Designing a nanobody against an alphaproteobacterial aldolase

This site on an aldolase from Alphaproteobacteria poses a mixed chemical problem. Its helices expose hydrophobic side chains among lysines and glutamates, so a binder has to cover the greasy surface while accommodating charges of both signs.

Target sequence: MSFDDRKKASEKKFEMDQQSMFKIEARASKLIGAWAAEKMGLEGDAIAEYAKEVVVANLDEPGYDDVKRKLMGDFSEYEVSVSEHEIDHMIIKFVEMATEQVLQDTKG

Starting nanobody: QVQLVESGGGLVQAGGSLRLSCAASGFIFDADVLAWYRQAPGKEREWVAAILLDTGKTKYADSVKGRFTISRDNAKNTVYLQMNSLKPEDTAVYYCYVLSDDTYWGQGTQVTVSA

Structure prediction before any mutation:
Amino acid sequence: MSFDDRKKASEKKFEMDQQSMFKIEARASKLIGAWAAEKMGLEGDAIAEYAKEVVVANLDEPGYDDVKRKLMGDFSEYEVSVSEHEIDHMIIKFVEMATEQVLQDTKG
Amino acid sequence: QVQLVESGGGLVQAGGSLRLSCAASGFIFDADVLAWYRQAPGKEREWVAAILLDTGKTKYADSVKGRFTISRDNAKNTVYLQMNSLKPEDTAVYYCYVLSDDTYWGQGTQVTVSA
Repeated sequence: MSFDDRKKASEKKFEMDQQSMFKIEARASKLIGAWAAEKMGLEGDAIAEYAKEVVVANLDEPGYDDVKRKLMGDFSEYEVSVSEHEIDHMIIKFVEMATEQVLQDTKG
Repeated sequence: QVQLVESGGGLVQAGGSLRLSCAASGFIFDADVLAWYRQAPGKEREWVAAILLDTGKTKYADSVKGRFTISRDNAKNTVYLQMNSLKPEDTAVYYCYVLSDDTYWGQGTQVTVSA
């Protein structure tokens, strides 16, 4: 609870919001990448390598537009039958999962 | 505990060069990705470059391709950003970012490029 509340809460909220956003985006991008790698038929170490490439694709701008563009291009190349709407749905799902995972990690 | 310390910033004339360092205390080379970001006053934080720490593959923002090079020195647990042909629009605080199972940020180093 805290009580130097206005100052501490405000400073902590700003720091956690920014750090939490980067943590969530990175975790979501790894989850999205692992799912997409499996759809493309990648196995073993290739799954982890692809997930890292999705993380790097997400670094350029906030949000997931770069991730979505990467997935659409790669799915086309690998002839994966996943619609744009399914990709949007899965991004939302993995962002929710990543958010929960980041919150569990911060409990300590 | 992982702490990241950037250094190498400073004032330089346009066309000049600087090399930034990001040194880690703790393990960094189990990490997945190291990246540099920058933030100019009144602007949003902008990604600059990244390196995949297991393979050494690099990626650069279009605005710095051909001028900046990210590299690493495993023996010193340090990653570098070599910045050549600097322009006034490169003026910013530069931050080191590390992704592993968690994310870590350094405190930033100021780079100022005078016309």

Numbering is sequential along each chain, not by an antibody scheme. At the start, the binder's framework meets target Phe22, Leu59 and Asp60, while its three loops, CDR1 to CDR3, reach target residues including Lys23, Lys30, Lys52, Glu53 and Val56. Every structure and binding effect here is computed, and none is measured. Each variant is compared with its parent, the best design up to that point.

1. Is binding predicted to survive threonine 103 to valine intact? Result: Yes, and it improves, so the mutation is kept. This CDR3 position rests against target Lys23 before and after. Valine replaces a hydroxyl with a methyl group, which probably suits the hydrocarbon stretch of the lysine. Binder Tyr97 also gains contact with target Leu59.

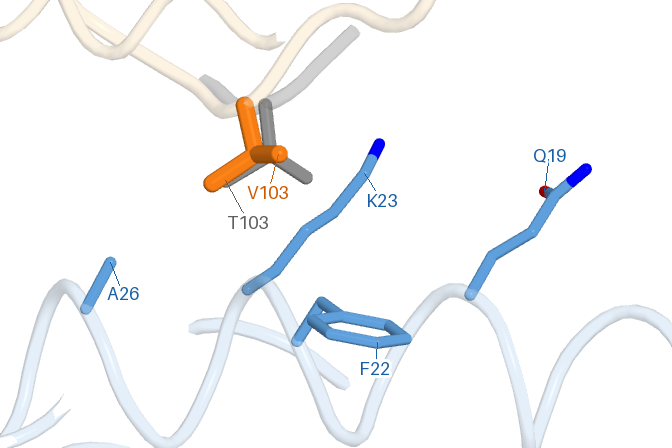
Threonine 103 to valine near target Phe22, Lys23 and Ala26, with the old side chain gray, the new one orange and target residues blue. Each close-up shows one of several predicted models, with close polar atoms joined by dashes; the description keeps to bonds found in a majority of the models.

2. Does the alanine 35 to tyrosine variant outperform the parent in predicted binding? Result: No, it does far worse and is dropped. Binder Ala35, in CDR1, only grazes target Leu59, and with tyrosine the complex cannot be modelled reliably. The ring may simply have no room.

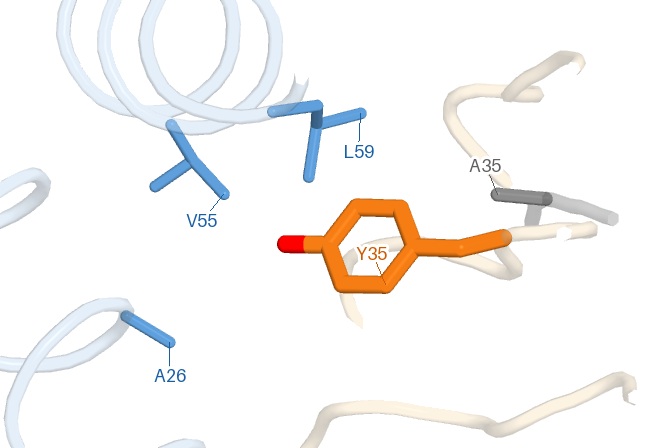
Alanine 35 to tyrosine near target Ala26, Val55 and Leu59.

3. Is leucine 52 to isoleucine likely to hurt the interaction? Result: No, it should help, and it is carried forward. In CDR2, binder Leu52 lies against target Lys52 and Val56. Isoleucine keeps both and adds target Glu53. The two side chains are the same size, so the gain plausibly comes from shape.

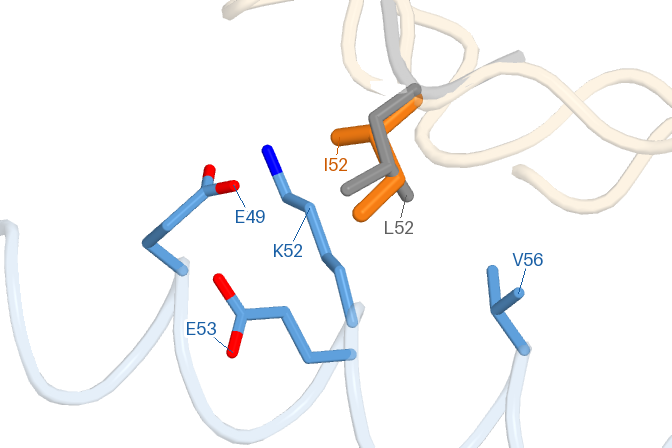
Leucine 52 to isoleucine near target Lys52, Glu53 and Val56.

4. Do isoleucine 52 to phenylalanine, lysine 57 to arginine and tyrosine 97 to valine weaken the modelled interaction? Result: Yes, they weaken it, and the parent stays. Binder Phe52 and Arg57 keep their predecessors' partners, but Val97 in CDR3 gives up target Leu59 and only brushes Phe22. Despite new contacts elsewhere, binder Asp32 loses its salt bridge to target Lys52, and binder Ala50 leaves target Val56. No single mutation can be blamed.

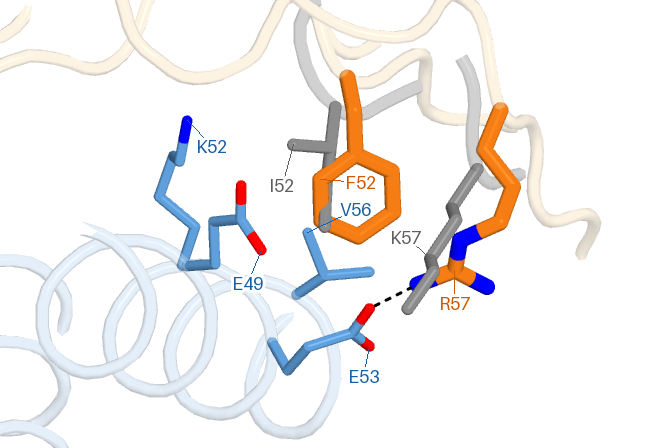
Isoleucine 52 to phenylalanine and lysine 57 to arginine near target Lys52, Glu53 and Val56.

5. Is binding expected to survive aspartate 30 to serine? Result: Yes, essentially intact, but without a gain the mutation is not kept. Neither side chain at this CDR1 position makes a lasting contact with the target, which probably explains the indifference.

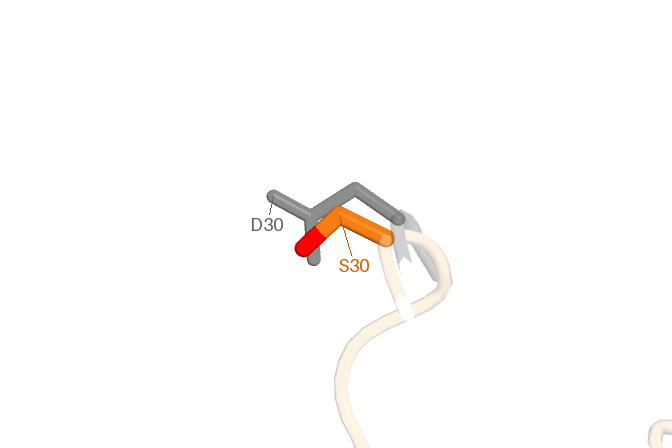
Aspartate 30 to serine, with no target residue close enough to draw.

6. Does the alanine 31 to glutamate variant beat the parent in predicted binding? Result: No, it falls far behind and is set aside. Binder Ala31 has no stable partner, and glutamate only skims target Lys52. Neighboring binder Asp32 loses its bridge to that lysine, while binder Tyr97 and Leu99 shift partners. A third consecutive acidic residue in CDR1 may unsettle the loop.

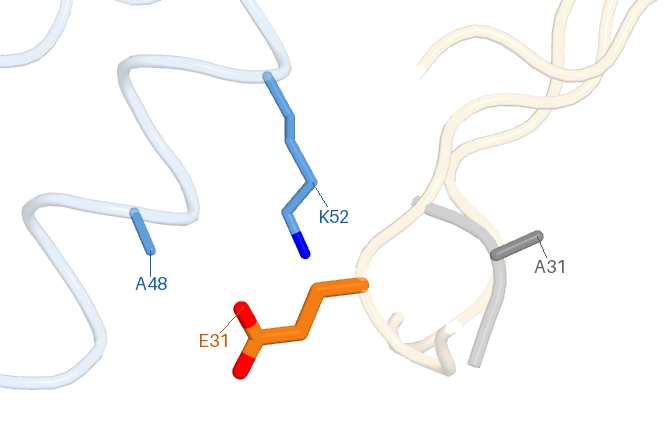
Alanine 31 to glutamate near target Ala48 and Lys52, with the old binder laid onto the new pose.

7. Is leucine 99 to phenylalanine likely to harm the interaction? Result: No, it probably stays about the same, so the parent is retained. In CDR3, the ring keeps leucine's contacts with target Ala26, Lys30 and Val55 and adds Arg27. Binder Asp101 gains a backbone hydrogen bond to target Arg27, but binder Ser100 loses one to target Lys30. Gains and losses may cancel.

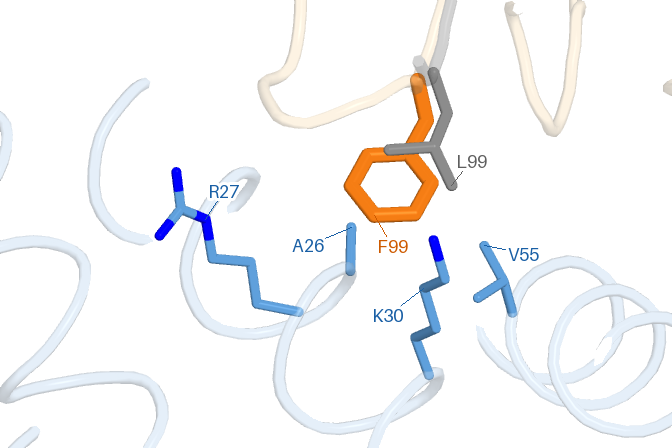
Leucine 99 to phenylalanine near target Ala26, Arg27, Lys30 and Val55.

8. Do valine 33 to serine, aspartate 54 to glutamate and serine 100 to glutamine weaken predicted binding? Result: Yes, severely, and all are discarded. In CDR1, binder Ser33 scarcely reaches target Val56, where valine sat snugly. Binder Glu54 preserves the salt bridge to target Lys52, but binder Gln100 lacks serine's backbone hydrogen bond to target Lys30. Binder Tyr37 and Tyr97 also lose their hold on target Leu59. A small polar residue facing hydrophobic surface is one plausible cause, though it is not isolated.

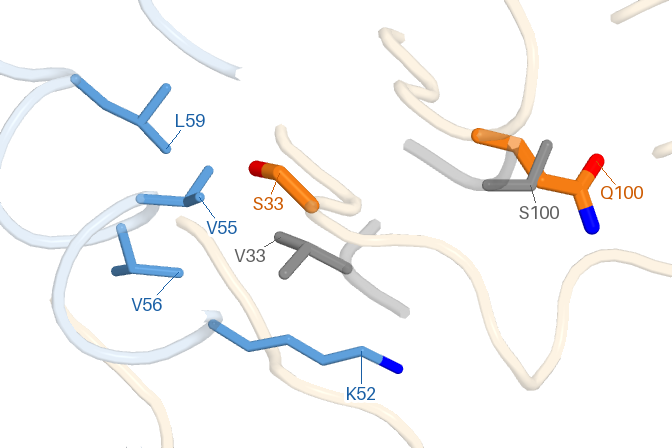
Valine 33 to serine and serine 100 to glutamine, shown with target Lys52, Val55, Val56 and Leu59.

9. Is binding predicted to survive aspartate 32 to lysine, valine 33 to isoleucine and alanine 50 to valine? Result: No, it weakens greatly, and the parent stands. Binder Asp32 forms salt bridges with target Lys30 and Lys52, whereas lysine loses both and brings a like charge toward them. Binder Ile33 trades target Val56 for Lys52 and Val55, and binder Val50 adds target Leu59 to its Val56 contact. Repulsion or crowding could each contribute.

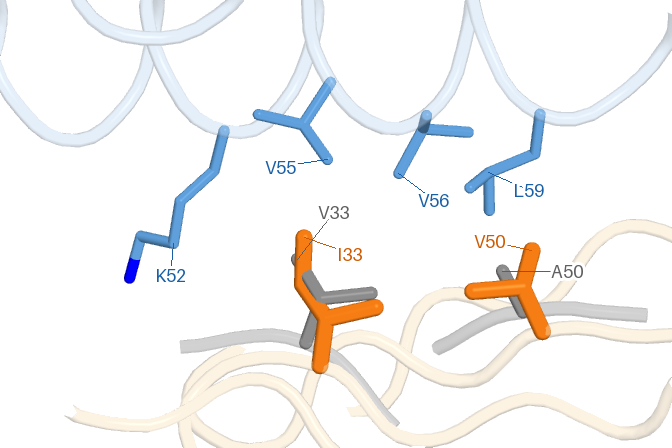
Valine 33 to isoleucine and alanine 50 to valine near target Lys52, Val55, Val56 and Leu59.

10. Does the valine 103 to leucine variant outperform the parent in modelled binding? Result: No, it underperforms, so valine stays. Leucine reaches target Phe22 as well as Lys23, but binder Leu99 lifts off target Ala26 and Lys30, and binder Tyr97 moves from target Leu59 to Phe22. The longer side chain seems to displace the rest of CDR3.

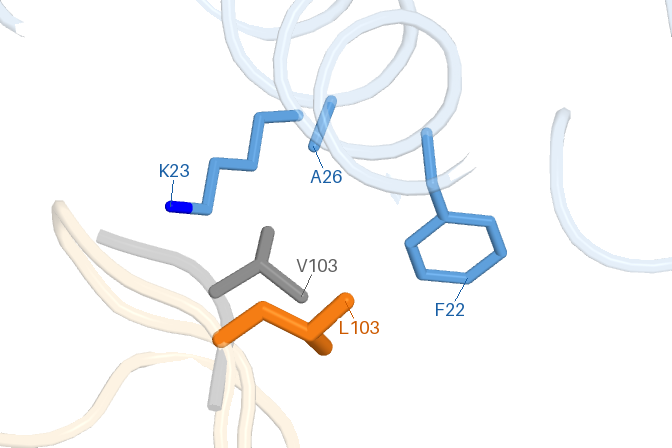
Valine 103 to leucine near target Phe22, Lys23 and Ala26.

11. Are alanine 50 to glycine, isoleucine 52 to valine and serine 100 to asparagine likely to hurt the interaction? Result: Yes, probably a great deal, and none is adopted. Binder Gly50 nearly loses target Val56, while binder Val52 keeps isoleucine's partners with a smaller side chain. Binder Asn100 only grazes target Lys30, without the backbone hydrogen bond. Thinner packing and the missing bond are both candidate causes.

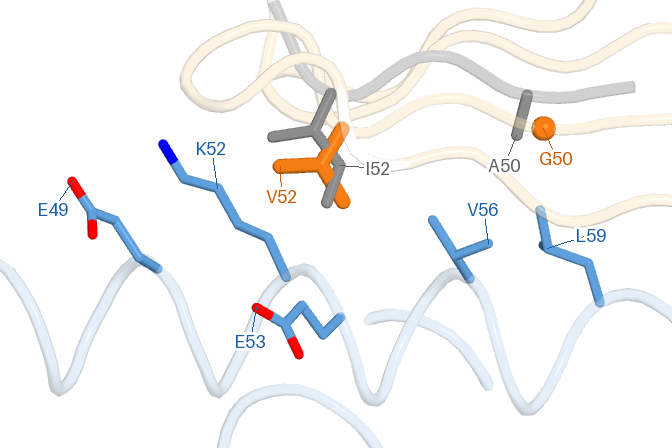
Isoleucine 52 to valine and alanine 50 to glycine near target Lys52, Glu53, Val56 and Leu59.

12. Does lysine 57 to asparagine weaken the computed interaction? Result: No, it is essentially unaffected, and lysine remains. This CDR2 position exchanges a salt bridge with target Glu53 for a hydrogen bond to the same residue. A neutral polar partner apparently suffices.

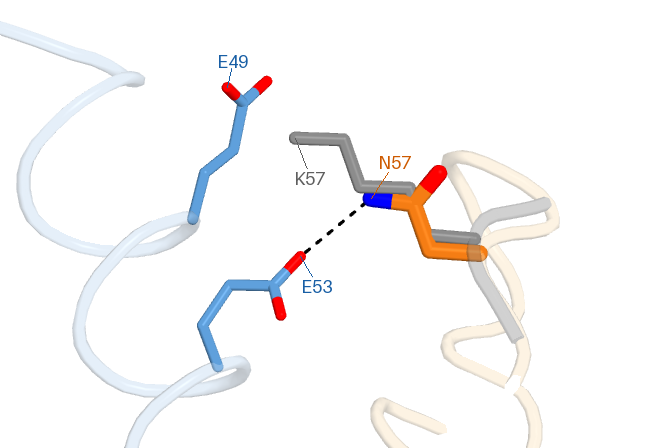
Lysine 57 to asparagine near target Glu49 and Glu53.

13. Is binding expected to survive lysine 59 to proline intact? Result: No, the variant fares far worse and is dropped. Binder Lys59 in CDR2 lies against target Val56, but proline yields no dependable model of the complex. With its constrained backbone and no amide hydrogen, proline may distort the strand.

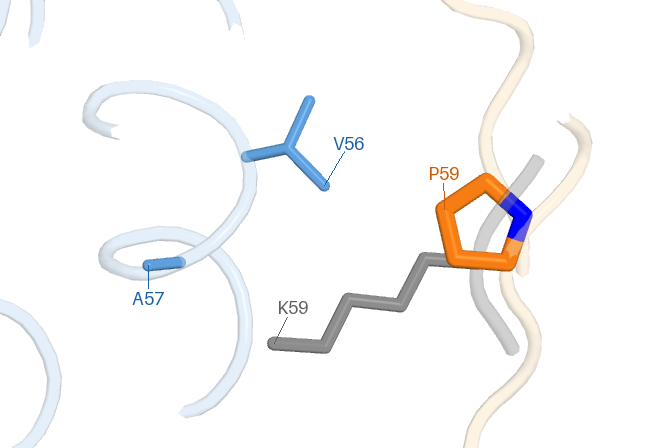
Lysine 59 to proline near target Val56 and Ala57.

14. Does the variant with aspartate 54 to arginine, threonine 55 to serine and leucine 99 to phenylalanine outperform the parent? Result: Yes, it is predicted to bind better and becomes the parent. Binder Asp54 bridges to target Lys52 but sits close to the like charge of Glu49. Arginine removes that conflict and pairs with target Asp45. Binder Ser55 keeps the hydrogen bond to target Glu49 with less packing, and binder Phe99 behaves as in variant 7. Since phenylalanine alone changes little, the CDR2 pair is the likelier source of the gain.

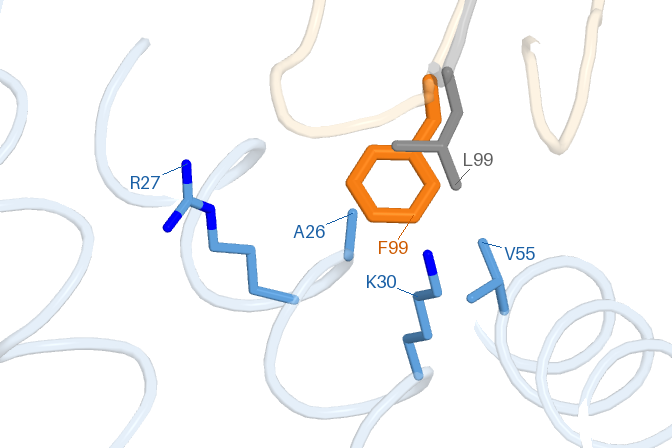
Leucine 99 to phenylalanine near target Ala26, Arg27, Lys30 and Val55.

15. Is aspartate 101 to serine likely to harm the interaction? Result: No, it probably stays about the same, and the mutation is not kept. Both residues at this CDR3 position make a backbone hydrogen bond to target Arg27, suggesting that the side chain matters little.

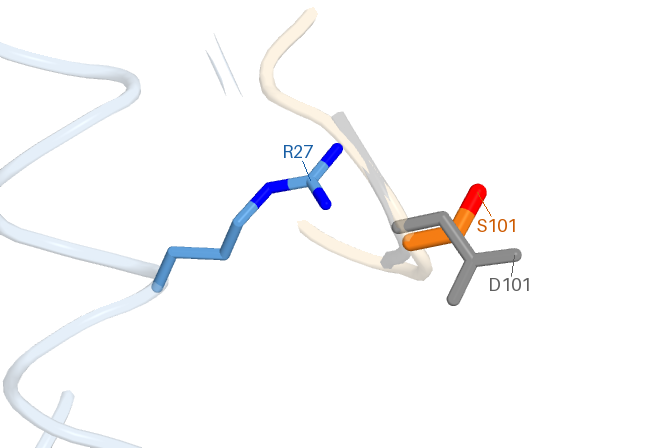
Aspartate 101 to serine near target Arg27.

16. Do alanine 31 to glutamate, aspartate 32 to leucine and aspartate 101 to serine weaken the modelled interaction? Result: No, it tightens, and all three are kept. Binder Leu32 gives up the salt bridges to target Lys30 and Lys52 and finds no regular partner, while binder Glu31 and Ser101 touch the target only lightly. Binder Val33 now packs against target Lys52, and binder Arg54 bridges to target Glu49 as binder Ser55 releases it. Glu31 is costly in variant 6, so removing the adjacent charge may make it tolerable, but the contacts do not fully explain the gain.

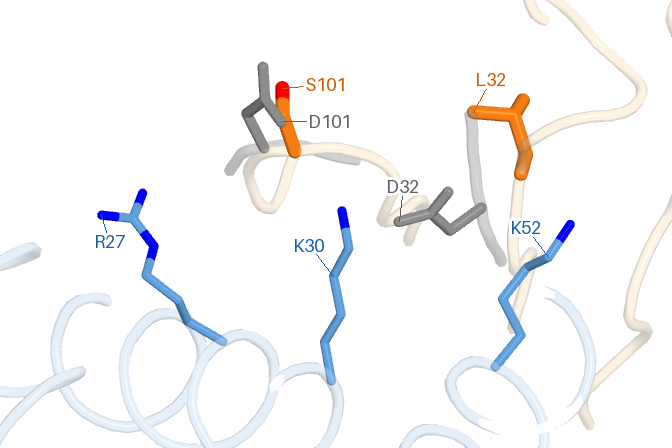
Aspartate 32 to leucine and aspartate 101 to serine near target Arg27, Lys30 and Lys52.

Variant 16 is the best design overall, with a confidently modelled interface and far better predicted binding than the start. It carries Glu31, Leu32, Ile52, Arg54, Ser55, Phe99, Ser101 and Val103.

Final nanobody: QVQLVESGGGLVQAGGSLRLSCAASGFIFDELVLAWYRQAPGKEREWVAAIILRSGKTKYADSVKGRFTISRDNAKNTVYLQMNSLKPEDTAVYYCYVFSSDVYWGQGTQVTVSA

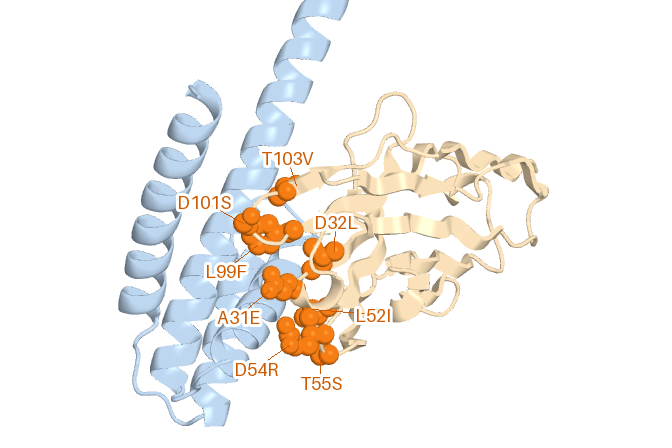
The whole final complex, with the target pale blue, the binder pale orange and side chains that differ from the start as orange spheres.

The predictions favor close-fitting hydrophobic coverage of this target. Binder Tyr37, Trp47, Tyr97 and Trp105 supply aromatic surface for target Phe22 and Leu59, while binder Val33, Ala50, Ile52 and Lys59 surround target Val56. Isoleucine is preferred to leucine at binder position 52 and valine to threonine or leucine at 103, whereas 99 accepts leucine or phenylalanine.

Among the polar contacts, the favored design has binder Arg54 facing target Glu49, a hydrogen-bond donor at binder position 57 for target Glu53, binder Asp102 paired with target Lys23, and binder Ser100 bonded through the backbone to target Lys30. The salt bridges of binder Asp32 appear dispensable in the right setting.

In the binder, the predictions argue against tyrosine at 35, proline at 59 and Glu31 beside Asp32. Less firmly, because they appear only in combinations, they also discourage lysine at 32, smaller residues at 33, 50 or 97, and replacing Ser100.